The binder covered a patch of β-strands and adjoining loops on coenzyme PQQ synthesis protein D from Pseudomonadota. The strands offered a mix of nonpolar and charged side chains, while the loops presented prolines and backbone groups available for hydrogen bonding.

Target sequence: MEPDRQLQTSDVVELNPNFHFRWEEPQQANVLLYPEGIVKLNETAAAILEACTGGQSIAVGVAELAERYGKADLTADALKFLEVAHAKGWIRIKS

Starting minibinder, 63 residues: SLRDAAFDVLYRLILLFERGGSEADRAEFRELQREFRRALESGDFEEVHRRMIALEARVRAAQ

The predicted pose of the binder on its target:
């Protein structure tokens, strides 16, 4: 009854089981594959998904992403994207 | 992995049907997609394998 609550950096999120994230050479892009289609991801979206769906909290994922790209704080950008991904059903909150 | 293989087959079928096809072909493909979705959501490894085989058969038939 409250499936659409806002994400918090303490949350752990994962891809819904019907989505598969990978690099696709023909598309020259990272994509989300699902039974009915394919979503082409820009570099930023793909980086956020990769960093934040690995079993650690969003906070840990964002910190690792920021370290990798030499940026100070990506929390707001990551949360904005992850809220969209959650709304689209691409990710879910792990208990 | 089985997931990689299953999605490889699905991706090939999606590309094949981007060019179009009969409504009957599209309806059949939609049913295969629904069965695959249910298998993925169930977590049943054997069912995912069976759905991959069904998708492979359809790719072969479309070539």
């Amino acid at each position: 009854m409250e499936p659409d609550r806002q994400l918090q950096t303490s949350d752990v999120v994962e891809l819904n089981p019907n989505f598969h994230f990978r690099w696709e050479e023909p598309q020259q892009a990272n994509v989300l594959l699902y039974p009915e289609g394919i979503v082409k991801l820009n570099e930023t979206a793909a980086a956020i998904l990769e960093a934040c769906t690995g079993g650690q909290s969003i906070a840990v994922g964002v910190a690792e992403l920021a370290e990798r790209y030499g940026k100070a704080d990506l929390t707001a950008d990551a949360l904005k994207f992850l809220e969209v991904a959650h709304a689209k059903g691409w990710i879910r909150i792990k208990s | 992995s089985l997931r990689d293989a299953a999605f490889d087959v699905l991706y090939r079928l999606i590309l094949l049907f981007e060019r179009g096809g009969s409504e009957a072909d599209r309806a059949e493909f939609r049913e295969l997609q629904r069965e695959f979705r249910r298998a993925l959501e169930s977590g049943d490894f054997e069912e995912v394998h069976r759905r991959m085989i069904a998708l492979e058969a359809r790719v072969r038939a479309a070539q």

The binder's first helix lay across the target's strand residues His20, Arg22, Leu33 and Ile38, and its second helix met the target's loops at Asn18, Pro35 and Glu36. Every structure described here was predicted, and every binding outcome was inferred from those predictions, with nothing measured. Each variant was built on the baseline, meaning the best design up to that point.

## Asp4Thr/Phe7Asn

In the binder's first helix, Asp4 hydrogen-bonded to the target's His20 and, through backbone, to Arg22, while Phe7 rested against the target's His20, Leu33 and Tyr34. Replacing both was computed to be strongly unfavorable. The variant could not be placed reliably on the target. Losing the aromatic ring probably cost nonpolar contact, although the threonine may have contributed too.

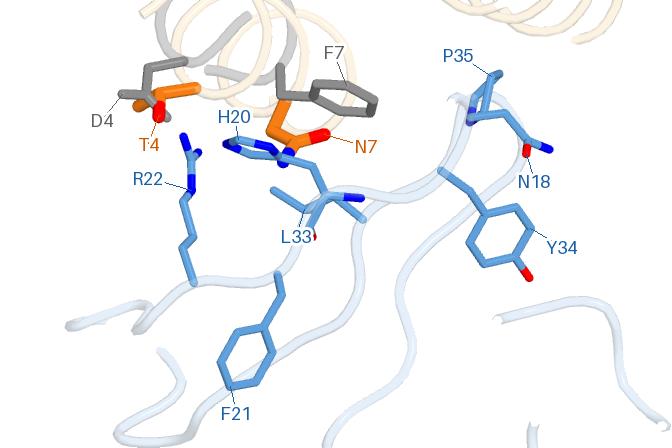
Asp4Thr/Phe7Asn laid onto the baseline pose, with old side chains in gray, new ones in orange, and target residues including His20, Arg22 and Leu33 in blue. Only one of the repeated predictions is pictured each time, with dashes for its possible hydrogen bonds; the description keeps to bonds found in a majority of the models.

## Asp44Glu

Binder Asp44 sat in a loop and made no lasting contact with the target. Lengthening it to glutamate was predicted to strengthen binding, and this variant became the baseline. Glu44 also stayed clear of the target. Elsewhere, binder Leu10 picked up target Leu33, binder Asp4 lost its hydrogen bond to target His20, and binder Phe7 left target Tyr34. These contacts did not clearly explain the gain.

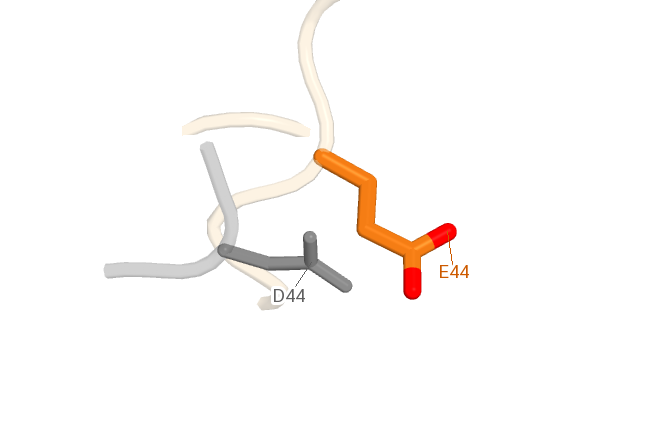
Asp44Glu, with no target residue near enough to be drawn.

## Arg3Leu/Asp8Leu

Leucines replaced two charged residues of the first helix: Arg3, which hydrogen-bonded to the target backbone at Pro17 and Phe19, and Asp8, which formed a salt bridge with target Arg22. The variant underperformed badly in silico. Leu3 found no stable partner, Leu8 only grazed Arg22, and binder Leu10 lost target Leu33. Leucine's side chain can neither donate hydrogen bonds nor pair with a charge, which likely mattered at one or both sites.

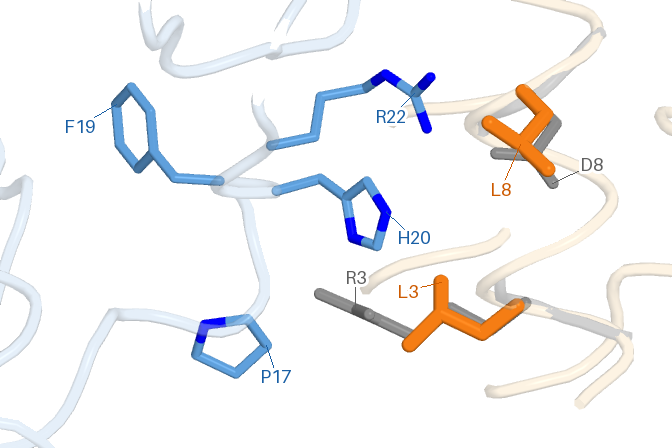
Arg3Leu/Asp8Leu beside target Pro17, Phe19, His20 and Arg22.

## Phe7Ile/Phe36Ile

Binder Phe7 touched target His20 and Leu33, and Phe36, in the second helix, leaned on target Pro35. Changing both to isoleucine was expected to hurt considerably, and no dependable binding arrangement emerged. Since isoleucine is also hydrophobic, the reach or flat face of a ring seemed to matter in at least one position.

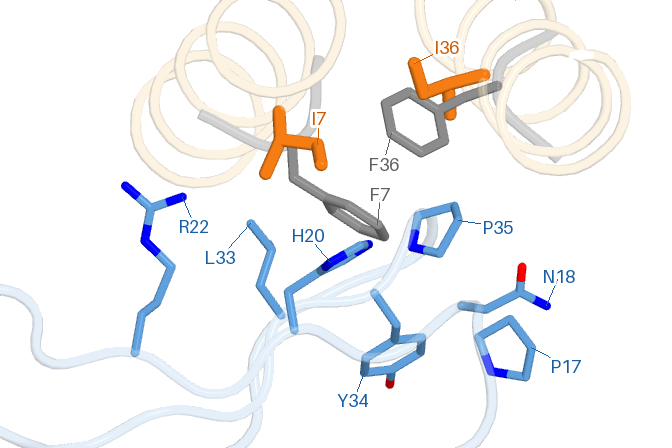
Phe7Ile/Phe36Ile with target residues including His20, Leu33 and Pro35.

## Tyr11Asn/Arg37Met

Tyr11 of the first helix lay over target Glu24, Leu33 and Ile38 and hydrogen-bonded to Glu24. Arg37 of the second helix contacted target Pro35 and formed a salt bridge with Glu36. Together, the substitutions were predicted to weaken binding sharply, leaving the binder's placement uncertain. Asparagine is much smaller than tyrosine and methionine carries no charge, so either could have been responsible.

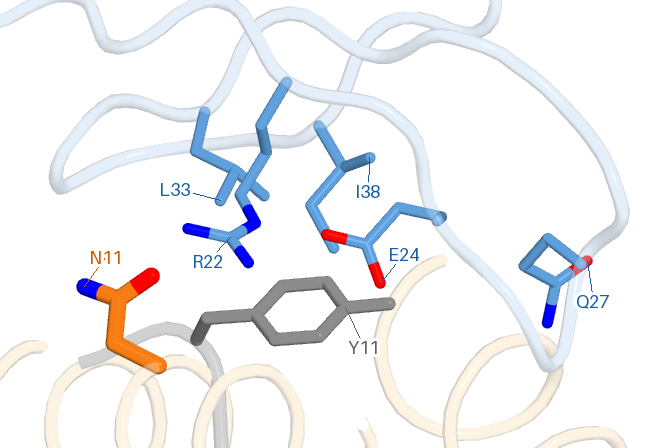
Tyr11Asn near target Glu24, Gln27, Leu33 and Ile38.

## Leu10Phe/Gln33Phe

This variant put phenylalanine in place of binder Leu10, which touched target Leu33 and Pro35, and binder Gln33, which hydrogen-bonded to the Pro35 backbone. It fell far short of the baseline in silico. No trustworthy complex was predicted, perhaps because two added rings crowded the proline loop while a hydrogen bond was being removed.

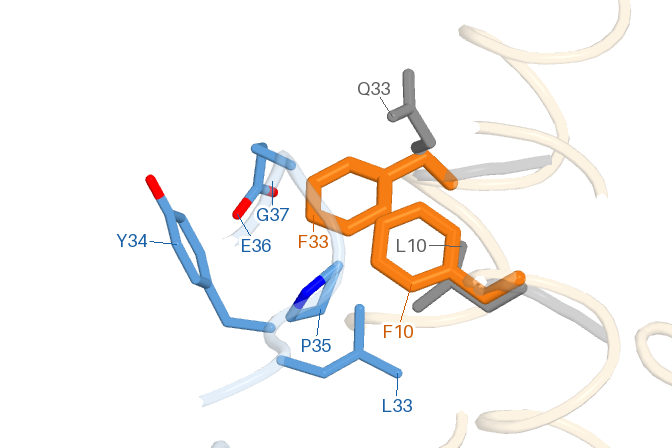
Leu10Phe/Gln33Phe laid onto the baseline pose, alongside target Leu33 through Gly37.

## Phe7Ser/Leu40His

Serine replaced the binder's Phe7 ring over target His20 and Leu33, and histidine replaced second-helix Leu40, which nestled against target Asn18 and Pro35. The pair was computed to be highly unfavorable, with no well-defined docking. Both changes made a nonpolar contact residue more polar, a plausible cause that could not be assigned to either alone.

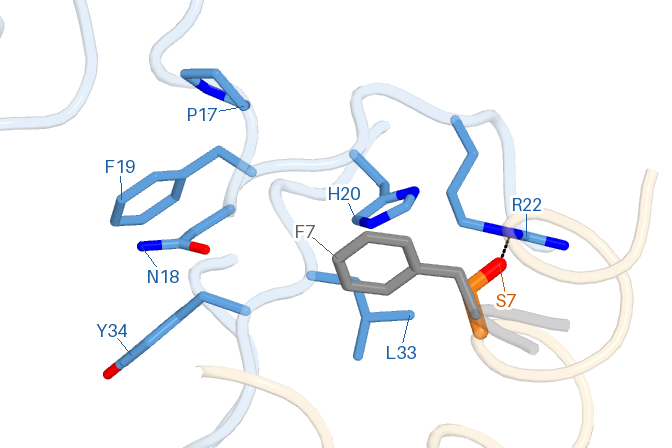
Phe7Ser among target residues including His20, Leu33 and Tyr34.

## Phe7Asp/Leu10Gln

Binder Phe7 and Leu10, a helical turn apart, together covered target His20, Leu33 and Pro35. Their replacement by aspartate and glutamine was predicted to weaken binding greatly. The model was too uncertain for new contacts to be read. Burying a carboxylate where a ring had been would probably be costly, but the glutamine's share remained unknown.

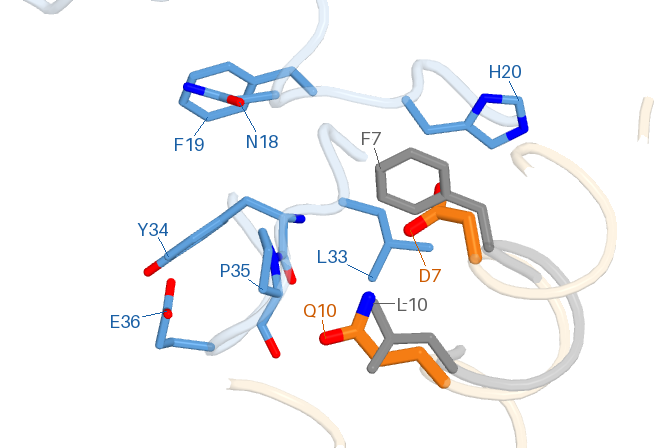
Phe7Asp/Leu10Gln laid onto the baseline pose, near target His20, Leu33 and Pro35.

## Gln33Phe

Here binder Gln33, with its hydrogen bond to the backbone of target Pro35, was changed on its own. The variant underperformed in silico. Phe33 made broad contact with target Asn18, Phe19, His20, Leu33, Tyr34 and Pro35, but the binder moved. Its Phe7 traded target Leu33 for Arg22, and its Tyr11 gained a hydrogen bond to that arginine. Binder Arg3 lost its bonds to the target backbone and also approached Arg22, bringing positive charges together. The new packing apparently failed to repay those costs.

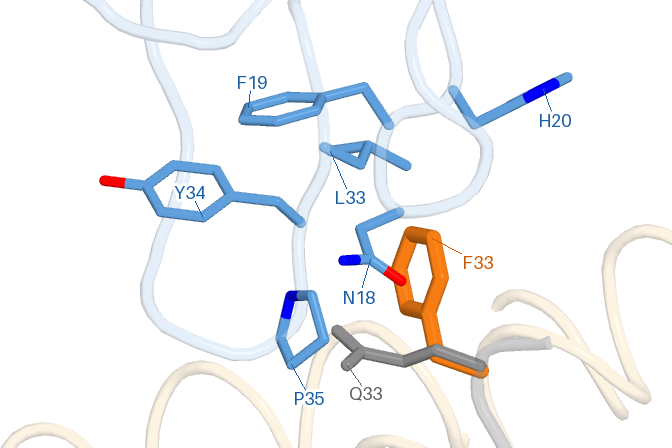
Gln33Phe with the old binder laid onto the new pose, among target residues including Asn18, His20, Leu33 and Pro35.

## Tyr11Asn/Leu40Met

Asparagine again replaced binder Tyr11, the partner of target Glu24, Leu33 and Ile38, now with methionine for binder Leu40 beside target Asn18 and Pro35. The combination was expected to hurt severely, and the binder found no convincing position. Two similar results with Asn11 cast suspicion on the loss of tyrosine, though neither variant isolated it.

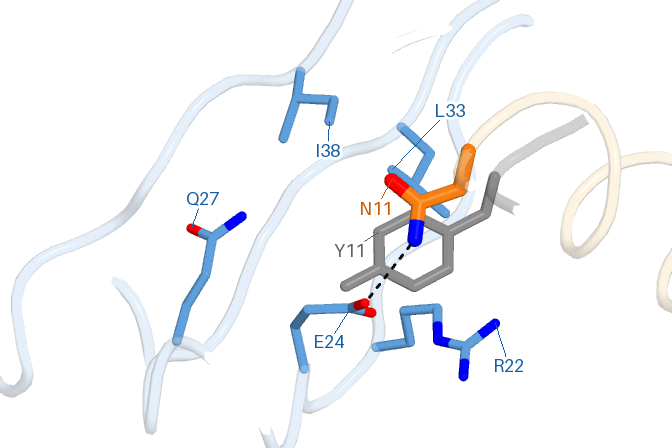
Tyr11Asn facing target Arg22, Glu24, Leu33 and Ile38.

## Arg3Met/Leu15Tyr

In the first helix, Arg3 bonded to the target backbone at Pro17 and Phe19, whereas Leu15 had no consistent target contact. Substituting both was computed to be very unfavorable. Met3 merely brushed target His20, Tyr15 remained unengaged, and binder Leu10 slipped off target Leu33. As with Leu3, the missing arginine hydrogen bonds were the likeliest explanation, although an effect of Tyr15 could not be excluded.

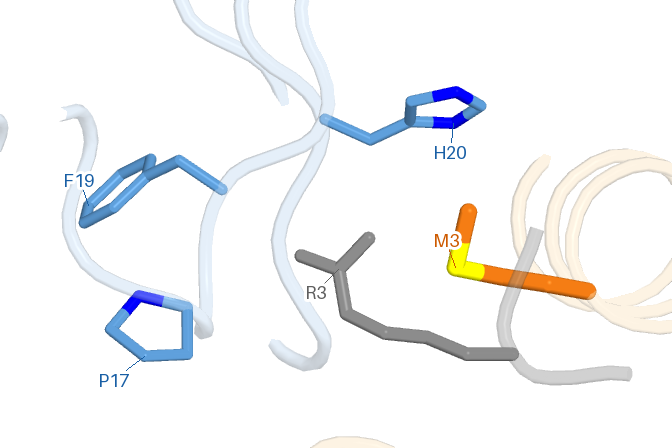
Arg3Met next to target Pro17, Phe19 and His20.

## Arg37Pro

Binder Arg37 lay along target Pro35 and Glu36, pairing with the latter's charge. Proline here was predicted to weaken binding substantially. Pro37 still touched target Pro35, but the salt bridge was gone and binder Leu40 lost its own contact with Pro35. Proline lacks the amide hydrogen that a helix needs, so local distortion may have compounded the loss of charge.

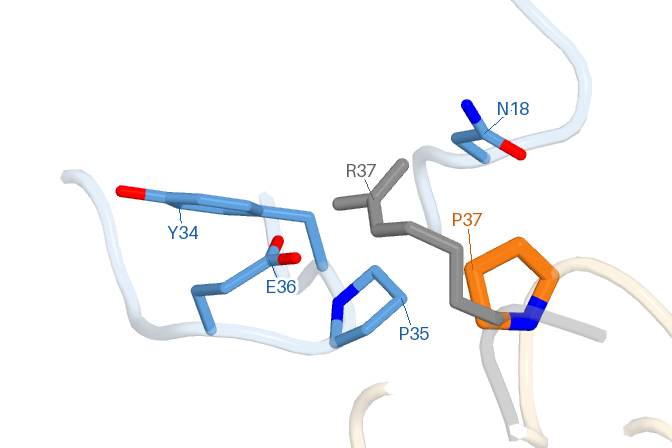
Arg37Pro opposite target Asn18, Tyr34, Pro35 and Glu36.

## Phe36Trp

The ring of binder Phe36, which sat against target Pro35, was enlarged to tryptophan. This single substitution underperformed by a wide margin in silico and left the binding mode unresolved. Aromatic rings often pack well with proline, but the space here was probably too tight for an indole.

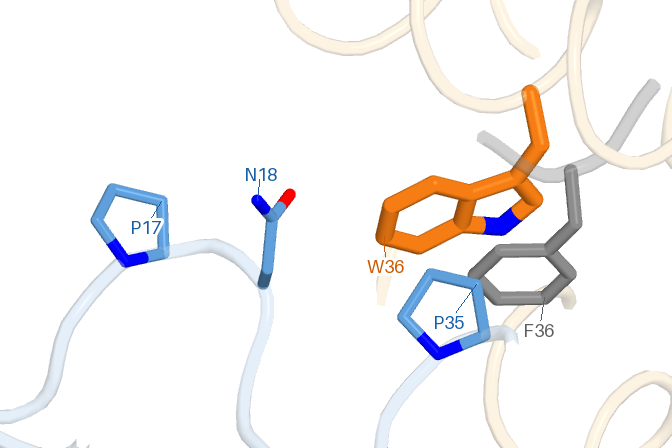
Phe36Trp with target Pro17, Asn18 and Pro35.

## Asp8Glu/Leu10Asn

Binder Asp8 formed the salt bridge with target Arg22, and binder Leu10 made nonpolar contact with target Leu33 and Pro35. With glutamate and asparagine in their places, the variant far outperformed the baseline in silico and replaced it, retaining Glu44.

Glu8 kept the salt bridge and also lay against Arg22. Asn10 no longer touched Leu33, but it stayed against Pro35 and hydrogen-bonded to that residue's backbone. Binder Phe7 additionally reached target Asn18 and Phe19. The longer acid plausibly met the arginine more comfortably, while the small amide satisfied a backbone group that leucine could not. Because the substitutions came together, neither could claim the gain alone.

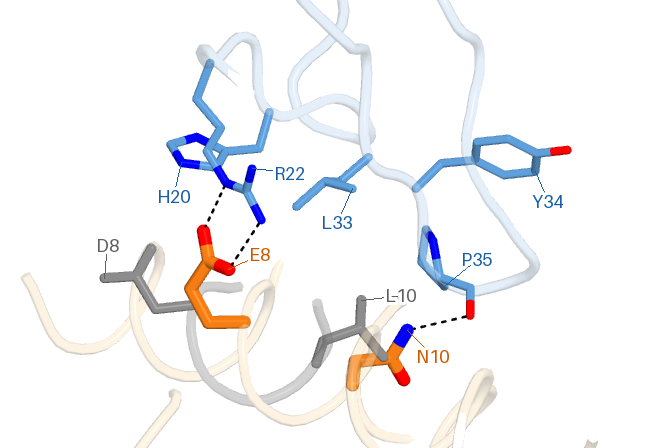
Asp8Glu/Leu10Asn with target residues including Arg22, Leu33 and Pro35.

## Glu8Asp/Gln33Phe

Binder Glu8, paired with target Arg22, reverted to aspartate, and phenylalanine replaced binder Gln33, which touched target Pro35 and bonded to its backbone. The result was computed to be markedly unfavorable, with no reliable placement. Gln33Phe had already been unfavorable alone on the earlier baseline, so this variant could not establish the value of Glu8.

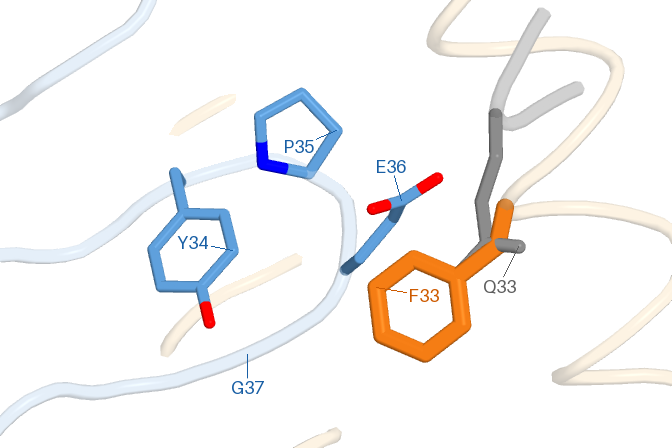
Gln33Phe beside target Tyr34, Pro35, Glu36 and Gly37.

## Ile53Val

Ile53, in the binder's third helix, had no persistent contact with the target. Trimming it to valine was expected neither to help nor to hurt appreciably, and the baseline kept isoleucine. Val53 likewise stayed out of the interface, and the fold presumably tolerated the slightly smaller side chain.

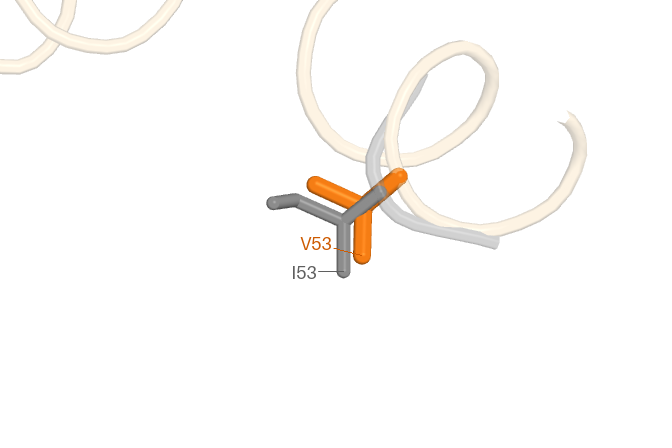
Ile53Val, with no target residue within drawing distance.

## Leu40Lys

Lysine replaced binder Leu40 where it met target Asn18 and Pro35. Binding was predicted to weaken drastically, and no credible docked structure resulted. A flexible, charged side chain was probably a poor substitute for leucine against the nonpolar proline ring.

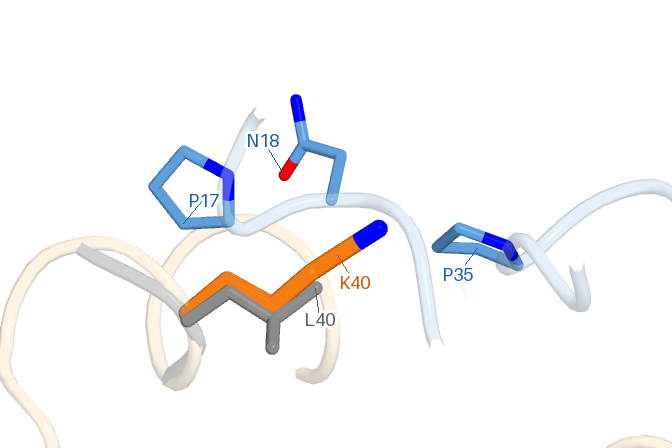
Leu40Lys laid onto the baseline pose, near target Pro17, Asn18 and Pro35.

## The final design and the target's preferences

The best design overall was Asp8Glu/Leu10Asn/Asp44Glu, which greatly outperformed the starting design in silico and had a confidently predicted interface.

Final sequence: SLRDAAFEVNYRLILLFERGGSEADRAEFRELQREFRRALESGEFEEVHRRMIALEARVRAAQ

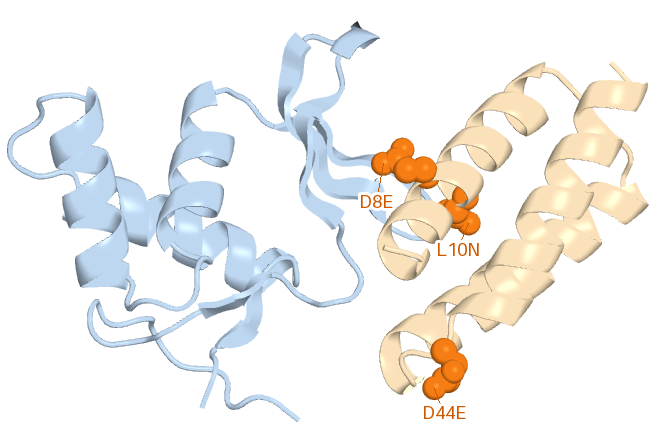
The whole final complex, with the target in pale blue, the binder in pale orange, and the Asp8Glu/Leu10Asn/Asp44Glu side chains as orange spheres.

On the binder's first helix, the predictions favored aromatic rings at positions 7 and 11, covering the target's strands around His20, Leu33 and Ile38. They also favored arginine at 3 for the target backbone at Pro17 and Phe19, and the combination of glutamate at 8 for target Arg22 with asparagine at 10 for the backbone of target Pro35. All of these preferences rested on paired substitutions. Binder Asp4 and Ile14 added contacts with target His20 and Gly37, respectively.

On the second helix, single substitutions gave more direct evidence. The predictions favored surrounding target Pro35 with a hydrogen-bonding glutamine at 33, phenylalanine at 36 and nonpolar leucine at 40, with arginine at 37 pairing with target Glu36. Away from the interface they preferred binder Glu44, for no evident reason. They argued against phenylalanine at 33, tryptophan at 36, proline at 37 and lysine at 40, and against variants that removed the rings at 7 or 11 or put nonpolar side chains at 3 or 8.